User: How can a small helical binder cover a site that mixes exposed aromatic rings, strand backbone and charges of both signs? The target is a ParE-like toxin domain-containing protein from Cyanobacteriota.

Target: MKSFATADFWKAYAELSPEIKEQAQKAYQLWQENSLHPSLHFKKVGKNLWSARISGGYRALALKSGDDYYWIWIGNHDEYESFLN

Starting minibinder: MKKLKSLIKELAKYAKGKLATLVEKLIYHFNIVVANPDDTPTSQSHMLDQVILVIKYMRKHPNDSQKDELDKIADEILSKLPELFKNEPQMSFQ

In silico complex, binder last:
Amino acid sequence: MKSFATADFWKAYAELSPEIKEQAQKAYQLWQENSLHPSLHFKKVGKNLWSARISGGYRALALKSGDDYYWIWIGNHDEYESFLN
Amino acid sequence: MKKLKSLIKELAKYAKGKLATLVEKLIYHFNIVVANPDDTPTSQSHMLDQVILVIKYMRKHPNDSQKDELDKIADEILSKLPELFKNEPQMSFQ
């Protein structure tokens, strides 16, 4: 299982507050150990598209291909809904 | 075995309008990655951006007559991208 990140993901990540960045790092470590951990709410939200909870107001999106993940976006709830629509 | 380059070219045959422009940019970035296998973090991340942009556009603006075939080609492209990234370290936070 491998994860890759887009330049757009890193740009969005860089704009996060230090607290949310720390929560994203912890969520990623937890996801690597157990993607089924209940706090992650890791779920399919579209074709090949998966969502992970970073915190109460923040999400990350990945495209799944086989056993590999392409992390394409991270941001708040309002941006999450706009991205999907 | 179908190579990633041939898949991108196949996608280009079906692409029209704005999608064709996005696919031409994908070809550009692909050629940079192939030509510079050791310049991995920047070139690969930009190519991945462009792949995702193409896929997002296709899913938001489906081509009514060719949607299923374009989706199939896009899925195959996603499945073969790791062949380009085999010398790139996996995602890590710094």

Expert: It has to bury nonpolar surface without stranding polar groups. Here, binder helices 3 and 4 and the tail loop meet the target. Every structure, gain, loss and tie discussed is a computational estimate, not a measurement. Each round edits the reference, the best binder so far.

User: Binder F93, in the tail, lies against target F9, W10, Y13, Q25 and Y28. I claim F93→G binds better. Agree or disagree?

Expert: Disagree; it is predicted to bind worse. No reliable bound arrangement emerges, plausibly because glycine leaves that aromatic patch uncovered.

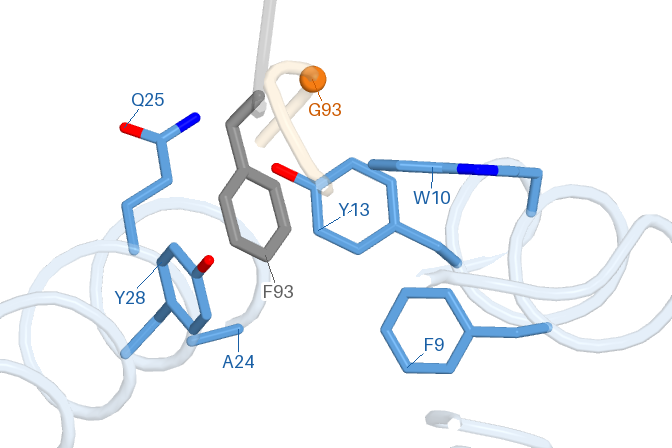
F93→G near target W10 and Y13, with the old side chain gray, the new residue orange and target residues blue. Only one of the repeated predictions is pictured each time, with dashes for its possible hydrogen bonds; some don't hold up in repeat predictions, and the text doesn't count them.

User: Is F93→N, at that same patch, an upgrade or a downgrade?

Expert: A predicted downgrade, again with uncertain placement. A small polar amide is probably a poor substitute for a ring among rings.

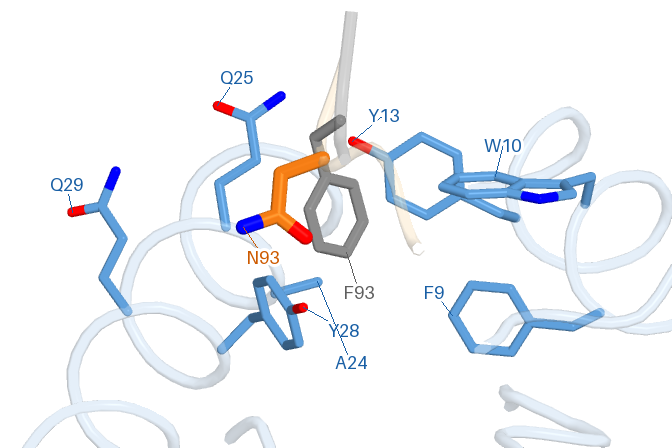
F93→N near target F9, W10, Y13 and Y28.

User: Binder R59, on helix 3, rests on target K47 and hydrogen-bonds to its backbone and to target N48. Suppose R59→I is introduced. What happens?

Expert: Predicted binding improves greatly, making this the reference. Isoleucine only grazes target L49 and L63, but binder I52 gains target T6, I55 gains L63, and binder K56 forms a salt bridge with target D8. Binder L48 and D49 lose some contacts. A compact nonpolar residue may let the helix settle differently.

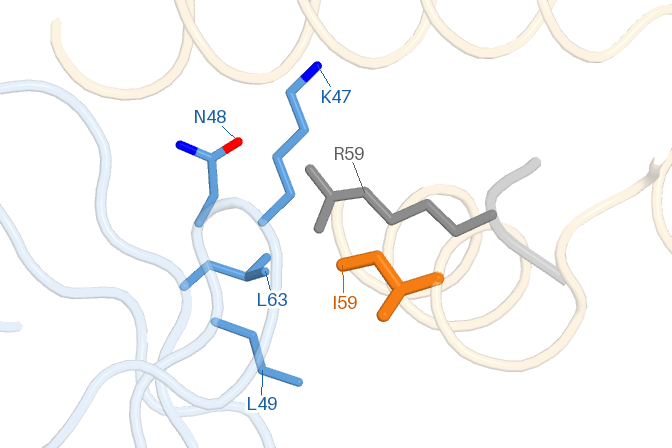
R59→I near target K47, N48, L49 and L63.

User: What's the likely effect of L53→D, L81→M and Q90→M? L53 on helix 3 brushes target D8. L81 on helix 4 contacts target S65 and Y70. Q90 in the tail touches target K2 and hydrogen-bonds to the S3 backbone.

Expert: Likely a large loss. D53 puts negative charge beside target D8, M81 loses target S65, and M90 loses the hydrogen bond. Repulsion could contribute, but the edits aren't separated.

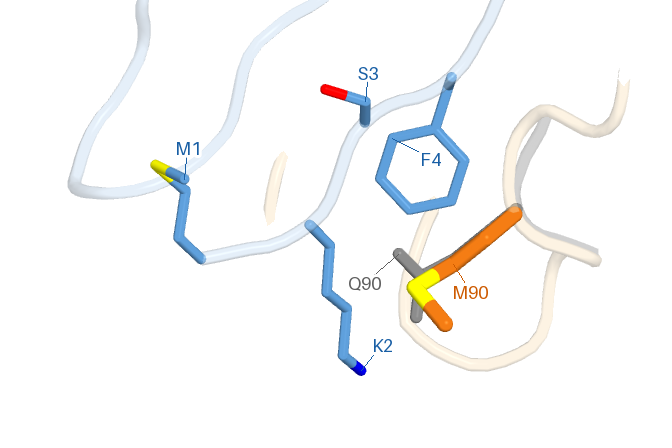
Q90→M near target K2 and S3.

User: Are L53→N, K56→V and F85→L worth keeping? L53 and K56 both meet target D8, K56 also touches target I72 and F83, and F85 on helix 4 covers target F4 and Y70.

Expert: No, computed binding declines. N53 still skims target D8 and L85 keeps both aromatic partners, while V56 retains only target F83. The lost salt bridge or the smaller side chain at 85 may matter.

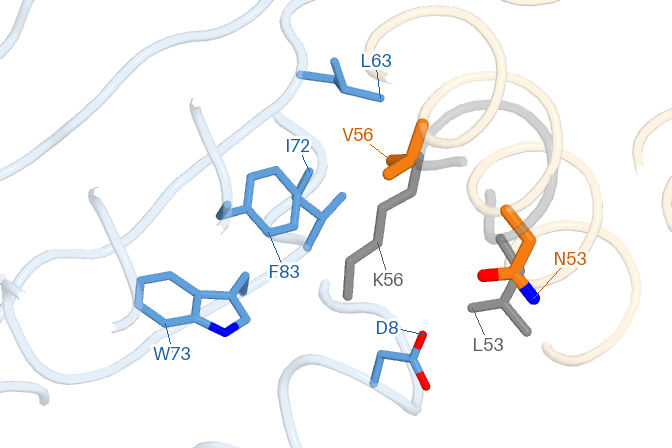
K56→V and L53→N near target D8, I72 and F83.

User: Binder M91, in the tail, pairs its backbone with target S3 and nestles among target F4, A5, F9, W10, Y28 and W71. Is the M91→F variant stronger?

Expert: No, it is predicted to be weaker. F91 keeps those partners and adds a backbone hydrogen bond to target Y28, while binder F93 gains target A24. These contacts don't explain the decline.

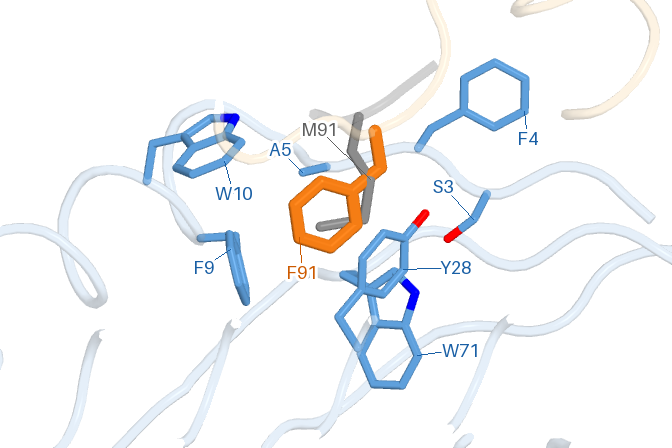
M91→F near target F9, W10, Y28 and W71.

User: Binder L81 touches target S65 and Y70, with a backbone hydrogen bond to the latter. I claim L81→I beats the reference. Agree?

Expert: Disagree; modelled binding is far worse. I81 retains only its packing against target Y70, and losses elsewhere include the salt bridge to target D8. Branching close to the backbone may shift helix 4.

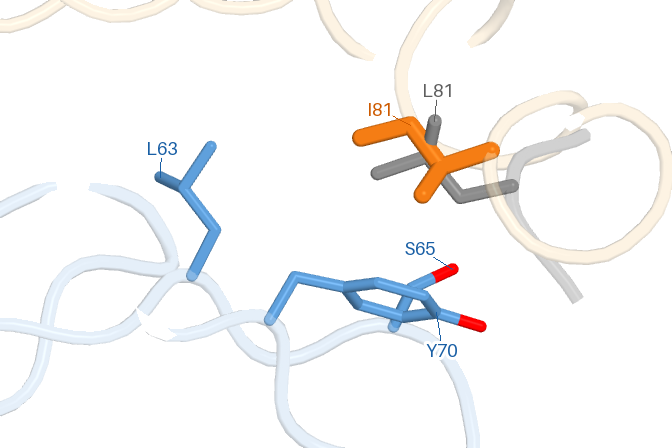
L81→I near target L63, S65 and Y70.

User: Is M91→S, in that largely aromatic pocket, an upgrade or a downgrade?

Expert: A steep predicted downgrade, with no dependable placement on the target. Serine is probably too small and polar to fill the pocket.

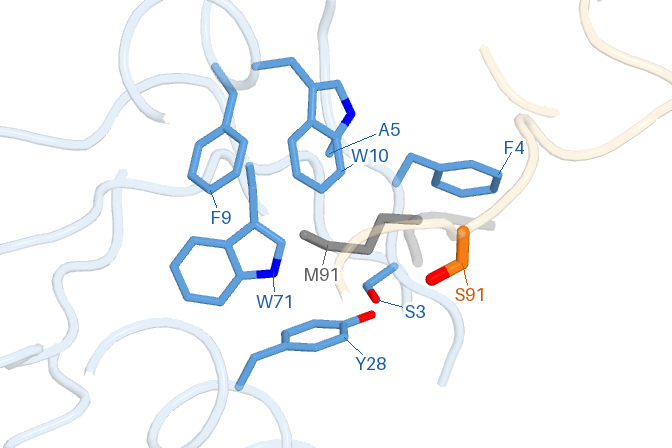
M91→S near target F9, W10, Y28 and W71.

User: Suppose Y28→K, K56→R and M91→F come together. The binder's own Y28, on helix 2, has no lasting target contact. K56 bridges to target D8 and touches I72 and F83, and M91 occupies its pocket. What happens?

Expert: Expected binding improves greatly, and all three join I59 in the reference. R56 gives up the salt bridge and hydrogen-bonds to the backbones of target S82 and F83, which may suit arginine's several donors. F91 again bonds to target Y28, while K28 has no steady partner. Binder I55 shifts from target L63 to K47. This round alone can't apportion credit.

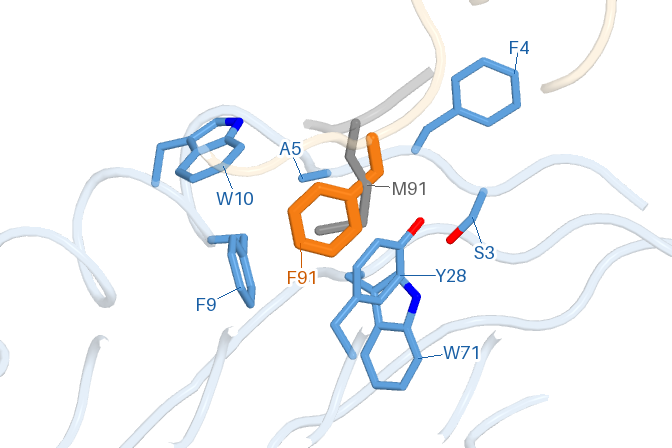
M91→F near target S3, W10, Y28 and W71.

User: What's the likely effect of F85→Y, where the ring meets target F4 and Y70?

Expert: Likely no real change, so F85 stays. Tyrosine keeps both partners, and its hydroxyl seems to add nothing.

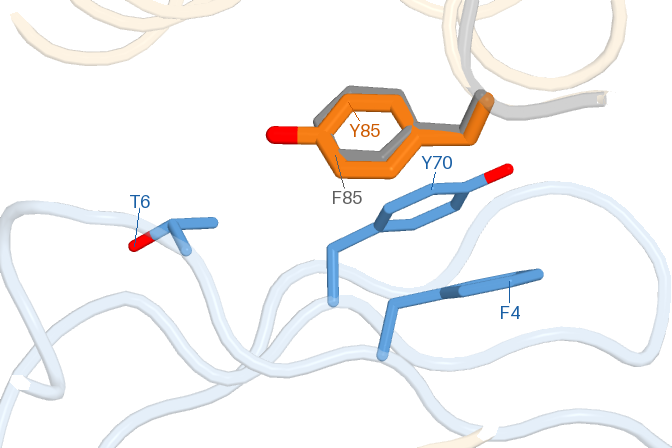
F85→Y near target F4, T6 and Y70.

User: Are I59→V, F91→Y and F93→Y worth adopting? I59 now touches target G46 and L84, and both rings sit beside target F9, W10 and Y28.

Expert: No, predicted binding falls sharply. V59 loses target G46, Y91 loses its hydrogen bond to target Y28 and its packing against S3, and Y93 loses target F9. Burying hydroxyls may be costly, though the shorter valine could also contribute.

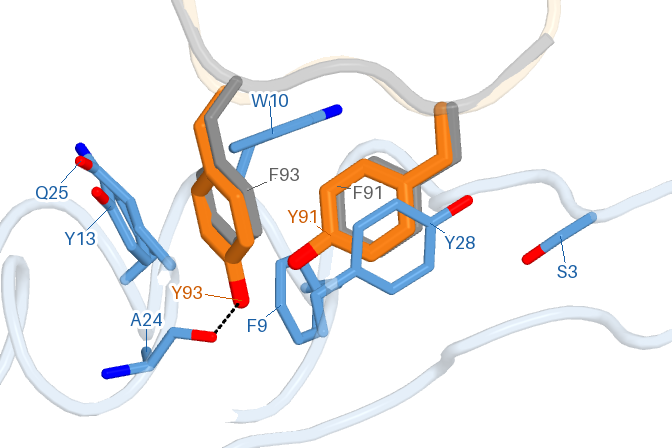
F91→Y and F93→Y near target F9, W10, Y13 and Y28.

User: Is a variant with K60→H, F85→I and F93→L stronger? K60 on helix 3 touches target N85, and the phenylalanines cover their aromatic patches.

Expert: No, it is computed to be far weaker, and its position on the target is unresolved. Removing two rings is a plausible cause, but the histidine can't be excluded.

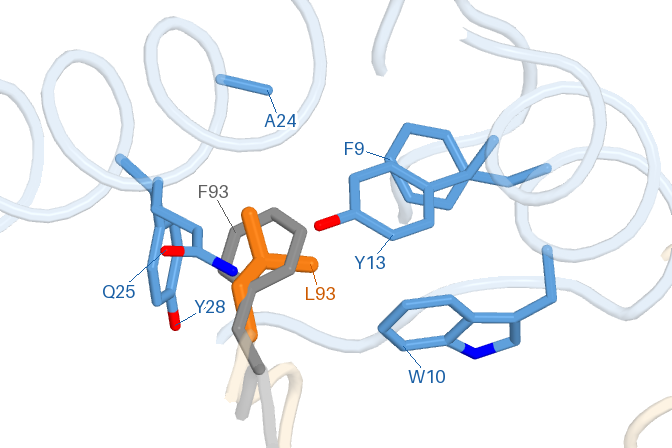
F93→L near target F9, W10, Y13 and Y28.

User: On helix 3, L48 touches target T6 and D49 lies near target D8. On helix 4, A74 touches target K47. I claim L48→N, D49→E and A74→L improve binding. Agree?

Expert: Disagree; the prediction is far worse. N48 only skims target T6 and L63, and E49 keeps the like-charge pairing. L74 still meets target K47, but binder I55 and M58 lose it. Poorer nonpolar packing or crowding may be responsible.

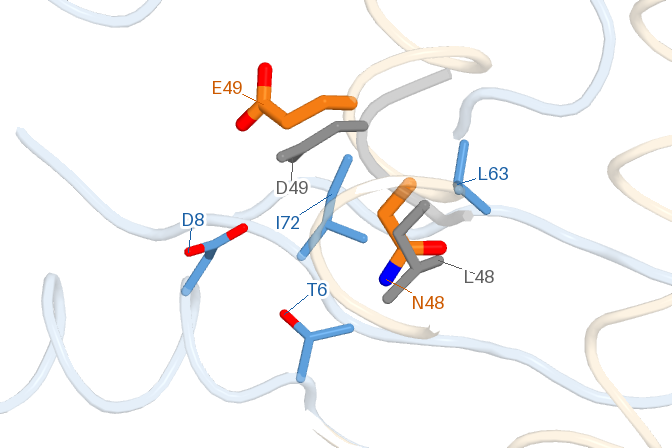
L48→N and D49→E near target T6, D8 and L63.

User: Binder P89, in the tail, just brushes target F4. Is P89→K an upgrade or a downgrade?

Expert: Neither; a predicted sideways move, so P89 stays. Lysine makes the same glancing contact, suggesting this side chain contributes little.

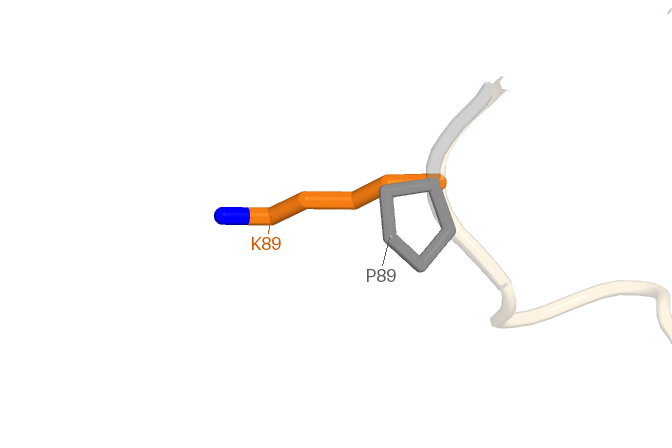
P89→K, with no target residue close enough to draw.

User: Binder D75, on helix 4, forms a salt bridge with target K47. What happens with D75→G?

Expert: Modelled binding weakens greatly. G75 has no steady partner, binder D71 loses its own bridge to that lysine, and binder A74 loses contact with it. Besides removing a charge, glycine may loosen the helix.

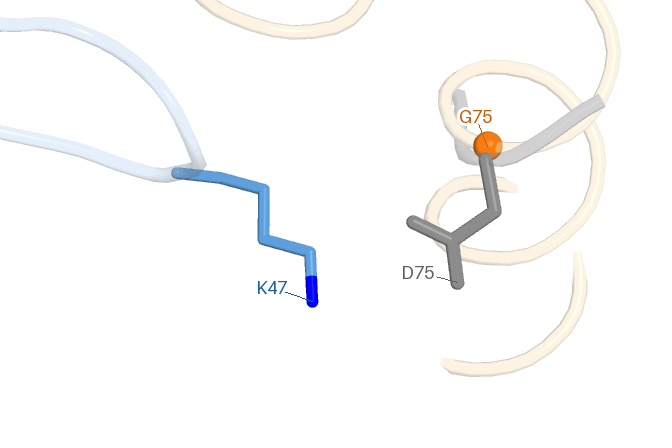
D75→G near target K47.

User: Binder F91 fills its pocket and hydrogen-bonds to target S3 and Y28. What's the likely effect of F91→M?

Expert: Likely no real change, so F91 stays. Methionine keeps the backbone pairing and most packing, but loses the bond to target Y28. The earlier joint gain therefore probably owes more to K56→R or Y28→K, with R56 the one touching the target.

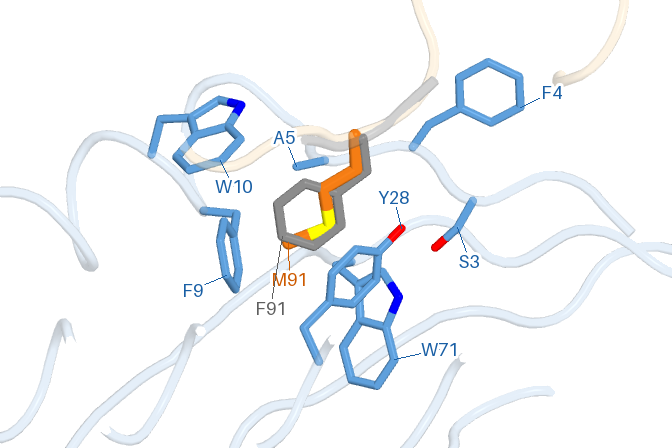
F91→M near target S3, W10, Y28 and W71.

User: Which design is best overall?

Expert: The one carrying Y28→K, K56→R, R59→I and M91→F. It is predicted to bind far better than the start, with a confidently modelled interface.

Final sequence: MKKLKSLIKELAKYAKGKLATLVEKLIKHFNIVVANPDDTPTSQSHMLDQVILVIRYMIKHPNDSQKDELDKIADEILSKLPELFKNEPQFSFQ

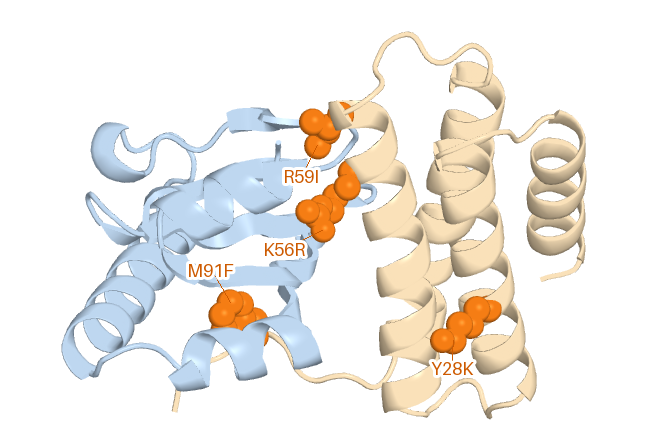
The final complex, with the target pale blue, the binder pale orange and changed side chains as orange spheres.

User: What does this target want from a binder?

Expert: The predictions favor large nonpolar tail residues against target F9, W10 and Y28: phenylalanine at 93, and methionine or phenylalanine at 91, with its backbone paired to target S3. Phenylalanine shows no advantage of its own at 91.

On helix 3, they favor isoleucine over arginine at 59, and probably arginine at 56, reaching the target backbone. On helix 4, they favor aspartate at 75 facing target K47, leucine at 81 against target Y70, and phenylalanine or tyrosine at 85. Position 89 tolerates lysine.

They disfavor small or polar replacements at 91 and 93, isoleucine at 81 and glycine at 75. Tyrosines in the tail and extra negative charge near target D8 also look risky, though that evidence comes only from combined edits.